The target is the CC chemokine SCYA108 from Epinephelus.

Target sequence: MKTLVTLALLTLICYLRHSSGTAAVDAVTKDGCCPGVLQRKIPKGFVKDIVNIPNNCHPKAMVFTTVCDEKYCIDADWTWAQIRQEEFNTSKSDFNIHKCAKKGQNV

Starting minibinder sequence: SPEEDEEIRFYIEILREIAAKSSPALAAVIRGQIRTGELLLAGRYEESREAAERNLDRTNANPSHSPKLKQLVRALLEAVKLAN

Folding the sequences together gives this model.
């Protein structure tokens, strides 16, 4: 059973992003565009939200928001991302199931 | 489970990126957590626990590391002990 291991690693990630004084990597610009995209698989339980960026933006991206409110610019032309988005829109019960152990983020 | 393993691999990749942008002392702690996770994924549970113990000792020995960081390193050690 590795659930505690996933929690311990997630909590560390949230701590490191908060304690370093570095803002969470906000790949999204003020205009709502992404300056670049990733092909990184994000587990369903970690995904809170998926939103396409405006059509006038390039490169085309989906913004995945994690349970820790971290945003990832994911390549919208990537088949994996398209499938994950469809799953999100049709079967939300598998999403957003992990808690962010990051505390005091809003203090 | 395969889903848990996928999540662990995902978190390890994020930790690599953070370590690359961190001070040498903090990067060493992060890489210790990464090594612990990699050994766990490989089914090398005793080596994983030993790596976590060494990383906790390293983290505790450096007064510049926050009490919270020390707690987080210990949390992975305890989680590894329960994973086998």

All structures and binding effects described here are computed predictions, not measurements.

## Mutant 1

Binder I14, Q33 and L82 contact target I13, L12 and L4 respectively, and A75 grazes target A8. What does I14->E + Q33->W + A75->Y + L82->M do?

It ranks lower than the start, which remains the parent sequence. No reliable pose emerges, so the cause is uncertain, though charge beside the hydrophobic target I13 may be costly.

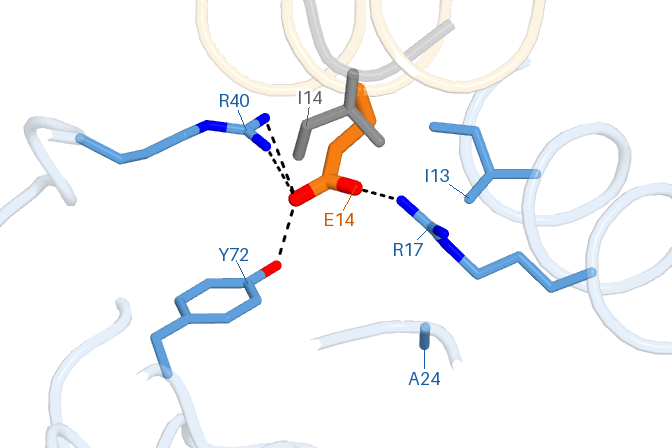
I14->E near target I13, R17 and R40, with the old side chain gray, the new one orange and target residues blue. Each close-up shows one of several predicted models, with close polar atoms joined by dashes; the text counts only contacts that most of the models share.

## Mutant 2

Binder P67 has no stable contact, while A83 brushes target M1, K2 and V5. How does P67->E + A83->E fare?

Predicted binding is essentially unchanged, and the parent sequence stays. E83 hydrogen-bonds to the backbone of target K2 and L4, perhaps merely replacing bonds to water.

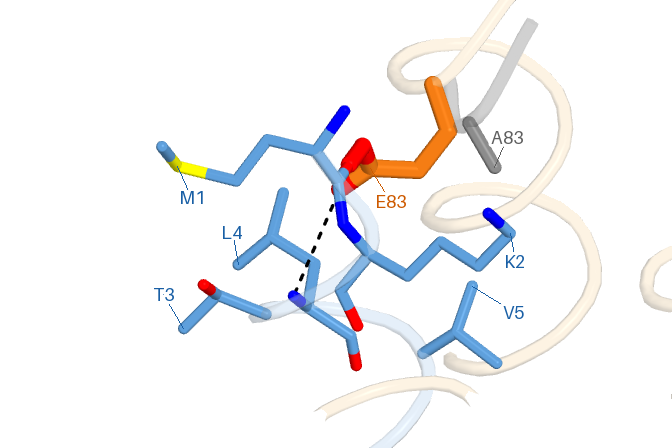
A83->E beside target M1, K2 and L4.

## Mutant 3

Binder Y11, in helix 1, lies against target T6, L9, L10, I13 and F46, and Y45 grazes target K2. What follows from Y11->E + Y45->D?

The mutant ranks far higher and becomes the parent sequence. E11 keeps those neighbors and hydrogen-bonds to the backbone of target L10, D45 makes no lasting contact, and binder E13 gains a salt bridge to target R40. A slimmer residue 11 may seat the helix better, but neither change is tested alone.

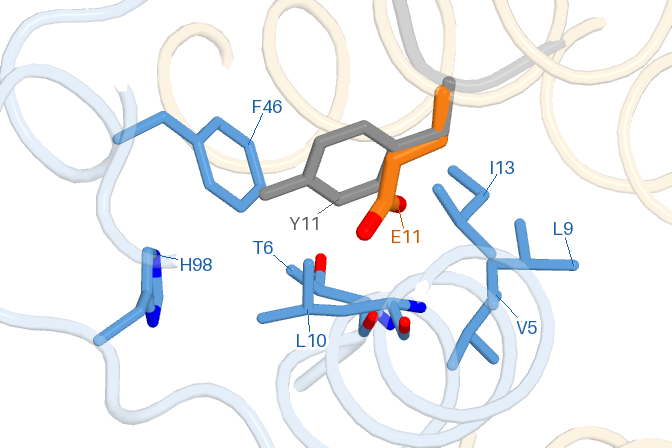
Y11->E among target T6, L9, L10, I13 and F46.

## Mutant 4

Binder L26 rests on target L16, and A83 skims target M1 and V5. Does L26->M + A83->S matter?

It ranks about level and is not kept. M26 still meets target L16, and S83 hardly reaches target M1, suggesting nearly equivalent replacements.

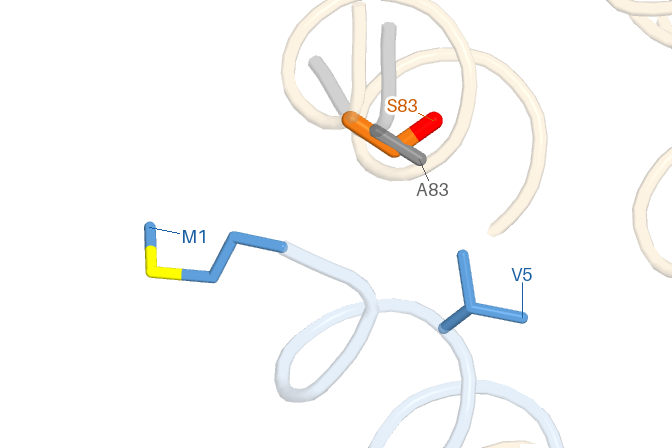
A83->S near target M1 and V5.

## Mutant 5

Binder E7 touches target T6, P43 and F46 and hydrogen-bonds to target H98, while L69 contacts target Y15. What is expected of E7->L + L69->Y?

The pair is predicted to impair binding severely and is dropped. L7 loses target F46 and H98, whereas Y69 spreads across target L12, Y15 and L16. Leucine's side chain cannot hydrogen-bond, a plausible cause.

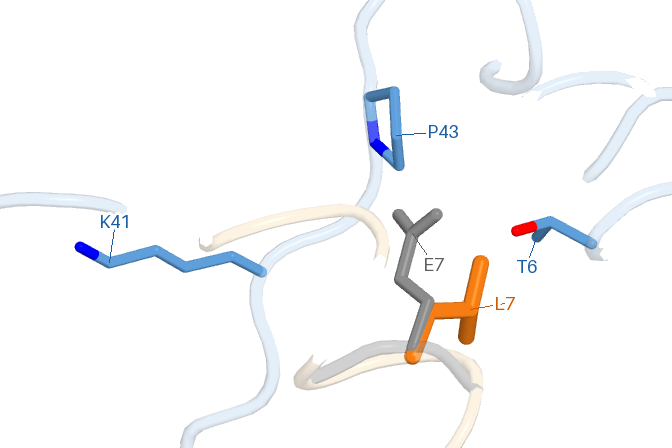
E7->L near target T6 and P43, with the old binder overlaid on the new pose.

## Mutant 6

Binder E7 bonds to target H98, and I30, in helix 2, meets target L16. How does E7->L + I30->E compare?

It ranks far below the parent sequence. L7 retains target F46 this time but again loses H98, strengthening the case for that bond. E30 also puts charge against target L16, which may add to the cost.

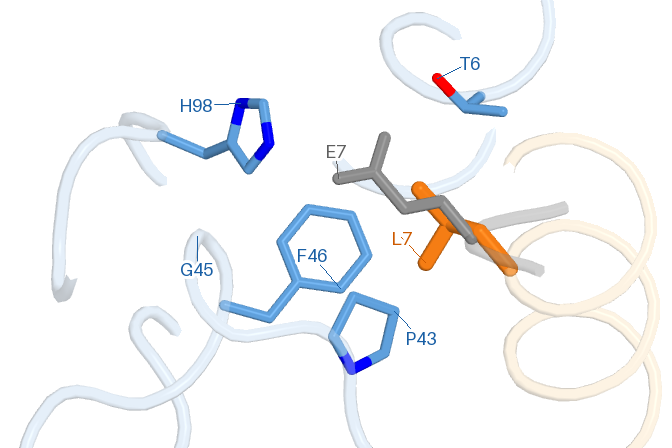
E7->L with target T6, P43, F46 and H98.

## Mutant 7

Binder E11 sits between the target's first helix and F46, and loop residue S66 hydrogen-bonds to target Y15. What happens with E11->K + S66->R?

These changes are predicted to destabilize the complex greatly and are discarded. K11 loses target L10 and F46, and R66 gives up the hydrogen bond. Either long, positive side chain could be the poor fit.

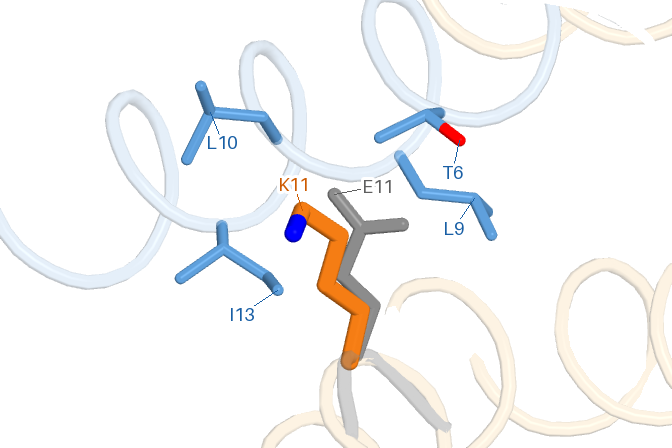
E11->K near target T6, L9, L10 and I13, with the old binder overlaid on the new pose.

## Mutant 8

Binder L26 and L69 touch target L16 and Y15 respectively. Where does L26->Q + L69->Y rank?

About level with the parent sequence, which stays. Q26 keeps its contact, and Y69 again spans target L12, Y15 and L16. Tyrosine seems tolerated, pointing to E7->L as the problem in mutant 5.

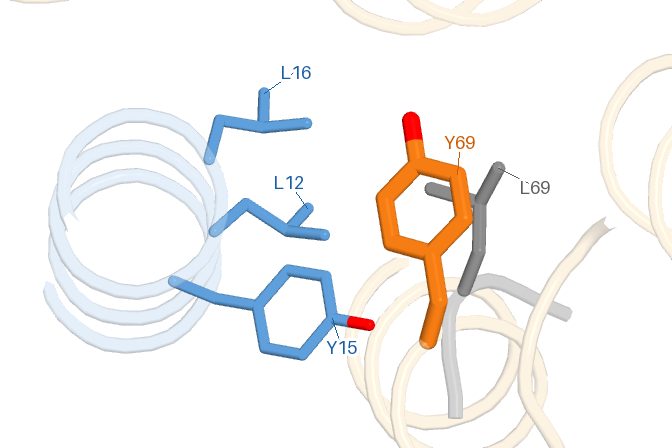
L69->Y beside target L12, Y15 and L16.

## Mutant 9

Binder D5 and E17 form salt bridges with target K2 and R40, and L76 lies on target V5, A8 and L9. What does D5->F + E17->V + L76->R do?

It ranks far lower and is dropped. The complex cannot be modelled confidently, but removing two acidic partners and bringing charge to a hydrophobic patch are both plausible penalties.

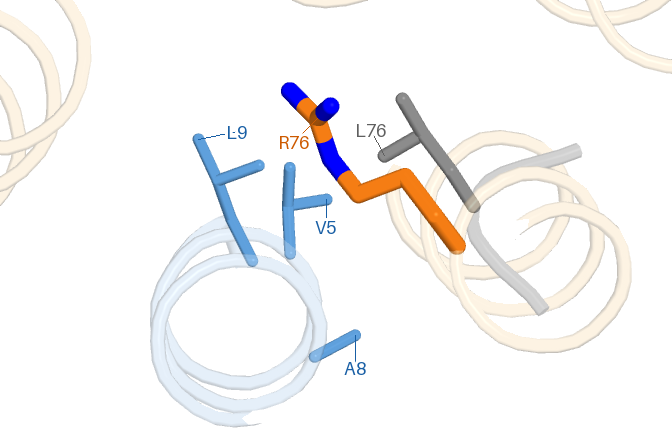
L76->R near target V5, A8 and L9.

## Mutant 10

Binder D5 pairs with target K2, I8 touches target K2 and V5, and L15 meets target L12 and I13. How does D5->N + I8->M + L15->R fare?

Predicted binding is greatly impaired, so the parent sequence stands. N5 trades the salt bridge for a hydrogen bond, and M8 contacts target V5 and L9. R15 bonds to the backbone of target L9 but loses L12; its charge may suit this greasy surface poorly.

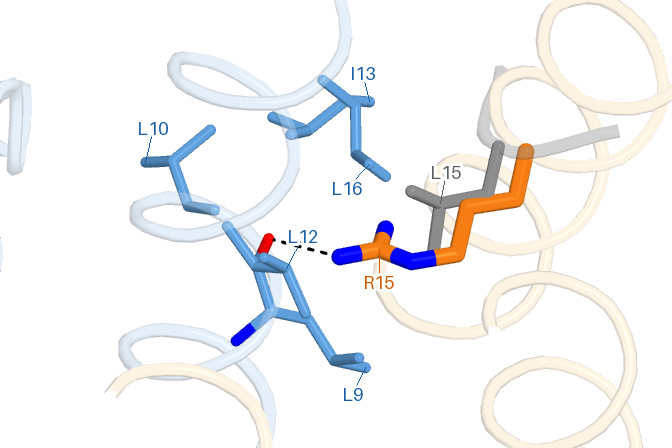
L15->R among target L9, L12 and I13.

## Mutant 11

Binder E4 hydrogen-bonds to target M1, K2 and T3, L40 contacts target K2 and V5, and A83 grazes target M1 and V5. What comes of E4->K + L40->A + A83->E?

The mutant is predicted to stabilize the complex and becomes the parent sequence. K4 rests on target K2 and T3, A40 largely withdraws, and E83 bonds to the backbone of target T3, L4 and V5. E83 may cap that helix, but it brought no gain in mutant 2, so the credit stays with the combination.

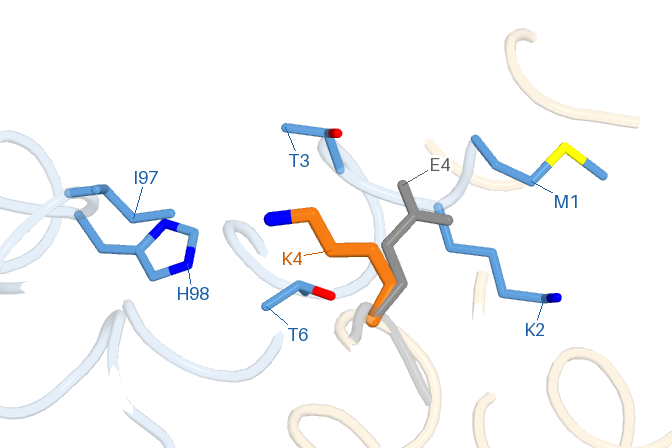
E4->K near target M1, K2 and T3.

## Mutant 12

Binder E11 bonds to the backbone of target L10, while A52, E53 and R58, in helix 3, lack stable contacts. What is the effect of E11->Q + A52->G + E53->K + R58->A?

Predicted binding improves, and all four changes enter the parent sequence. Q11 bonds to the backbone of target T6 and keeps target L9, I13 and F46. A neutral amide is probably easier to bury than a charge, though helix 3 may contribute, since binder D45 and S48 now reach target M1.

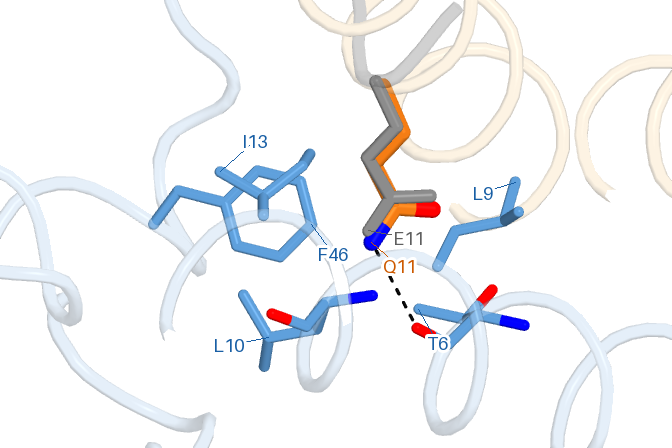
E11->Q among target T6, L9, I13 and F46.

## Mutant 13

Binder D5, E7 and L69 engage target K2, H98 and Y15 respectively, and Q71 has no regular partner. How does D5->L + E7->R + L69->V + Q71->Y rank?

Far lower, and it is discarded. The binder shifts: L5 touches target K2 without a salt bridge, R7 bonds to the backbone of target K99 and V107, and Y71 meets target Y15 while V69 does not. The new contacts apparently cannot replace those lost.

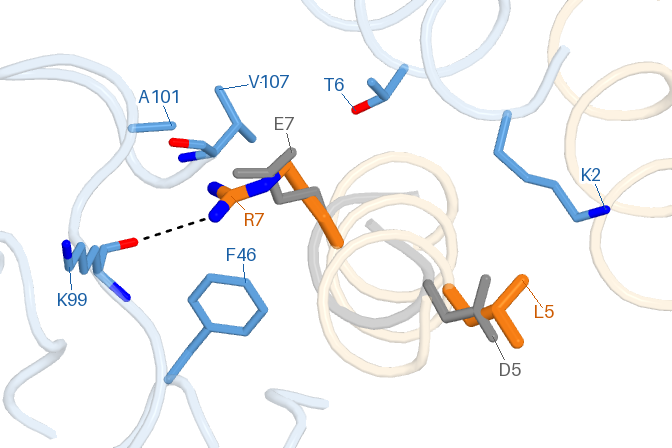
E7->R and D5->L with target K2, F46, K99 and V107, the old binder overlaid on the new pose.

## Mutant 14

Binder G37, in helix 2, lies just within reach of target V5 and L9, and D45 touches target M1. What does G37->F + D45->I do?

It is predicted to destabilize the complex strongly and is not kept. F37 presses against target V5 and L9, I45 disengages, and binder E13 and I14 lose target R40. The ring may wedge the partners out of alignment.

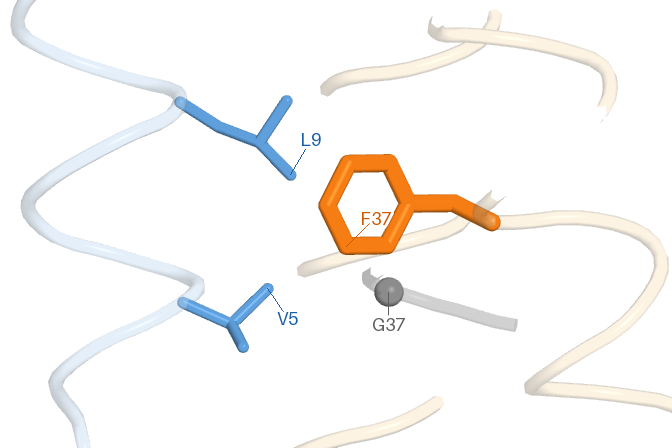
G37->F beside target V5 and L9.

## Mutant 15

Binder D5 pairs with target K2, and L72 contacts target T11 and Y15. What follows from D5->H + L72->I?

Predicted binding hardly moves, and the parent sequence stays. H5 touches target K2 without a salt bridge, and I72 keeps only target Y15. Binder D45 takes over the bridge, which may compensate.

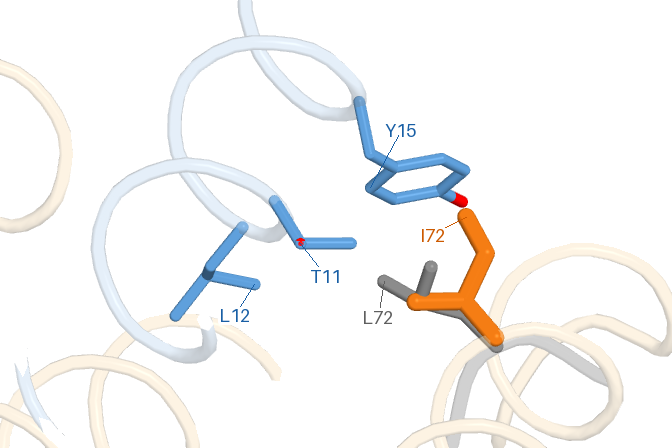
L72->I near target T11, L12 and Y15.

## Mutant 16

Binder E6 touches target P43, F10 covers target R40, I42, P43 and F46, and I14 meets target I13, R40 and Y72. How does E6->K + F10->I + I14->V fare?

It ranks far lower and is dropped. With no dependable pose, the reason is unclear; smaller side chains may underfill the interface, or the charge reversal may hurt.

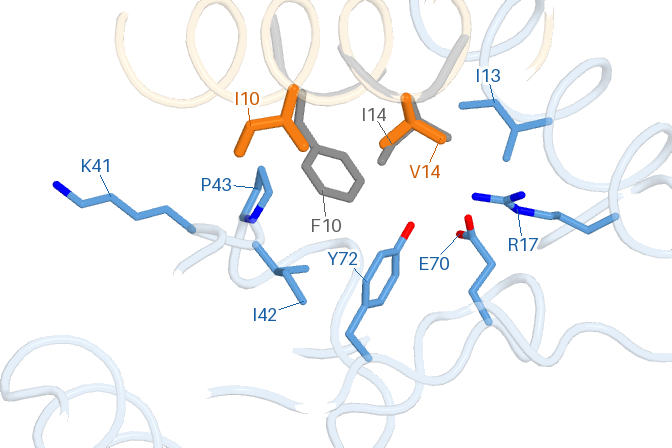
F10->I and I14->V near target I13, I42, P43 and Y72, with the mutant overlaid on the earlier pose.

## What the target wants

The best design is mutant 12, which ranks far higher than the start and has a confidently predicted interface. It carries E4->K + Y11->Q + L40->A + Y45->D + A52->G + E53->K + R58->A + A83->E.

Final sequence: SPEKDEEIRFQIEILREIAAKSSPALAAVIRGQIRTGELALAGRDEESREAGKRNLDATNANPSHSPKLKQLVRALLEAVKLEN

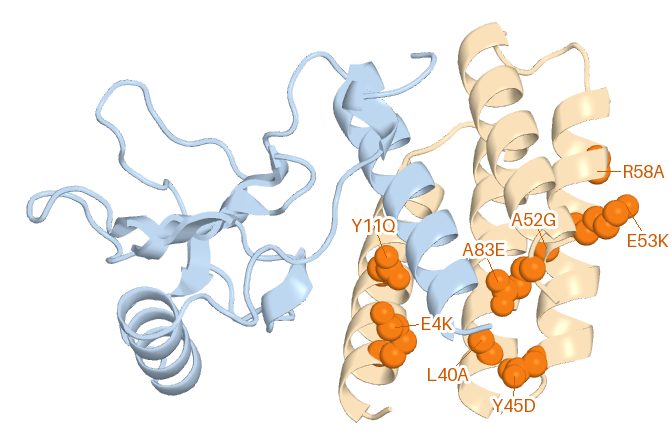
The final complex, with the target pale blue, the binder pale orange and side chains that differ from the start as orange spheres.

The predictions favor an interface led by binder helix 1. Aromatic F10 covers target P43 and F46, while hydrophobic I8, I14, L15 and I18 follow the target's first helix, supported by binder I30, L69, L72 and L76. Polar partners belong at specific sites: glutamine at binder position 11, glutamate at 7 for target H98, serine at 66 for target Y15, acids at 13 and 17 for target R40, and an acid near target K2. Binder positions 26, 72 and 83 tolerate some variation.

The predictions disfavor leucine or arginine at binder position 7, positive charge at 11, 15 or 76, negative charge at 14 or 30, bulk at 37, and smaller side chains at 10 and 14. Each preference is an inference, because every mutant combines several changes.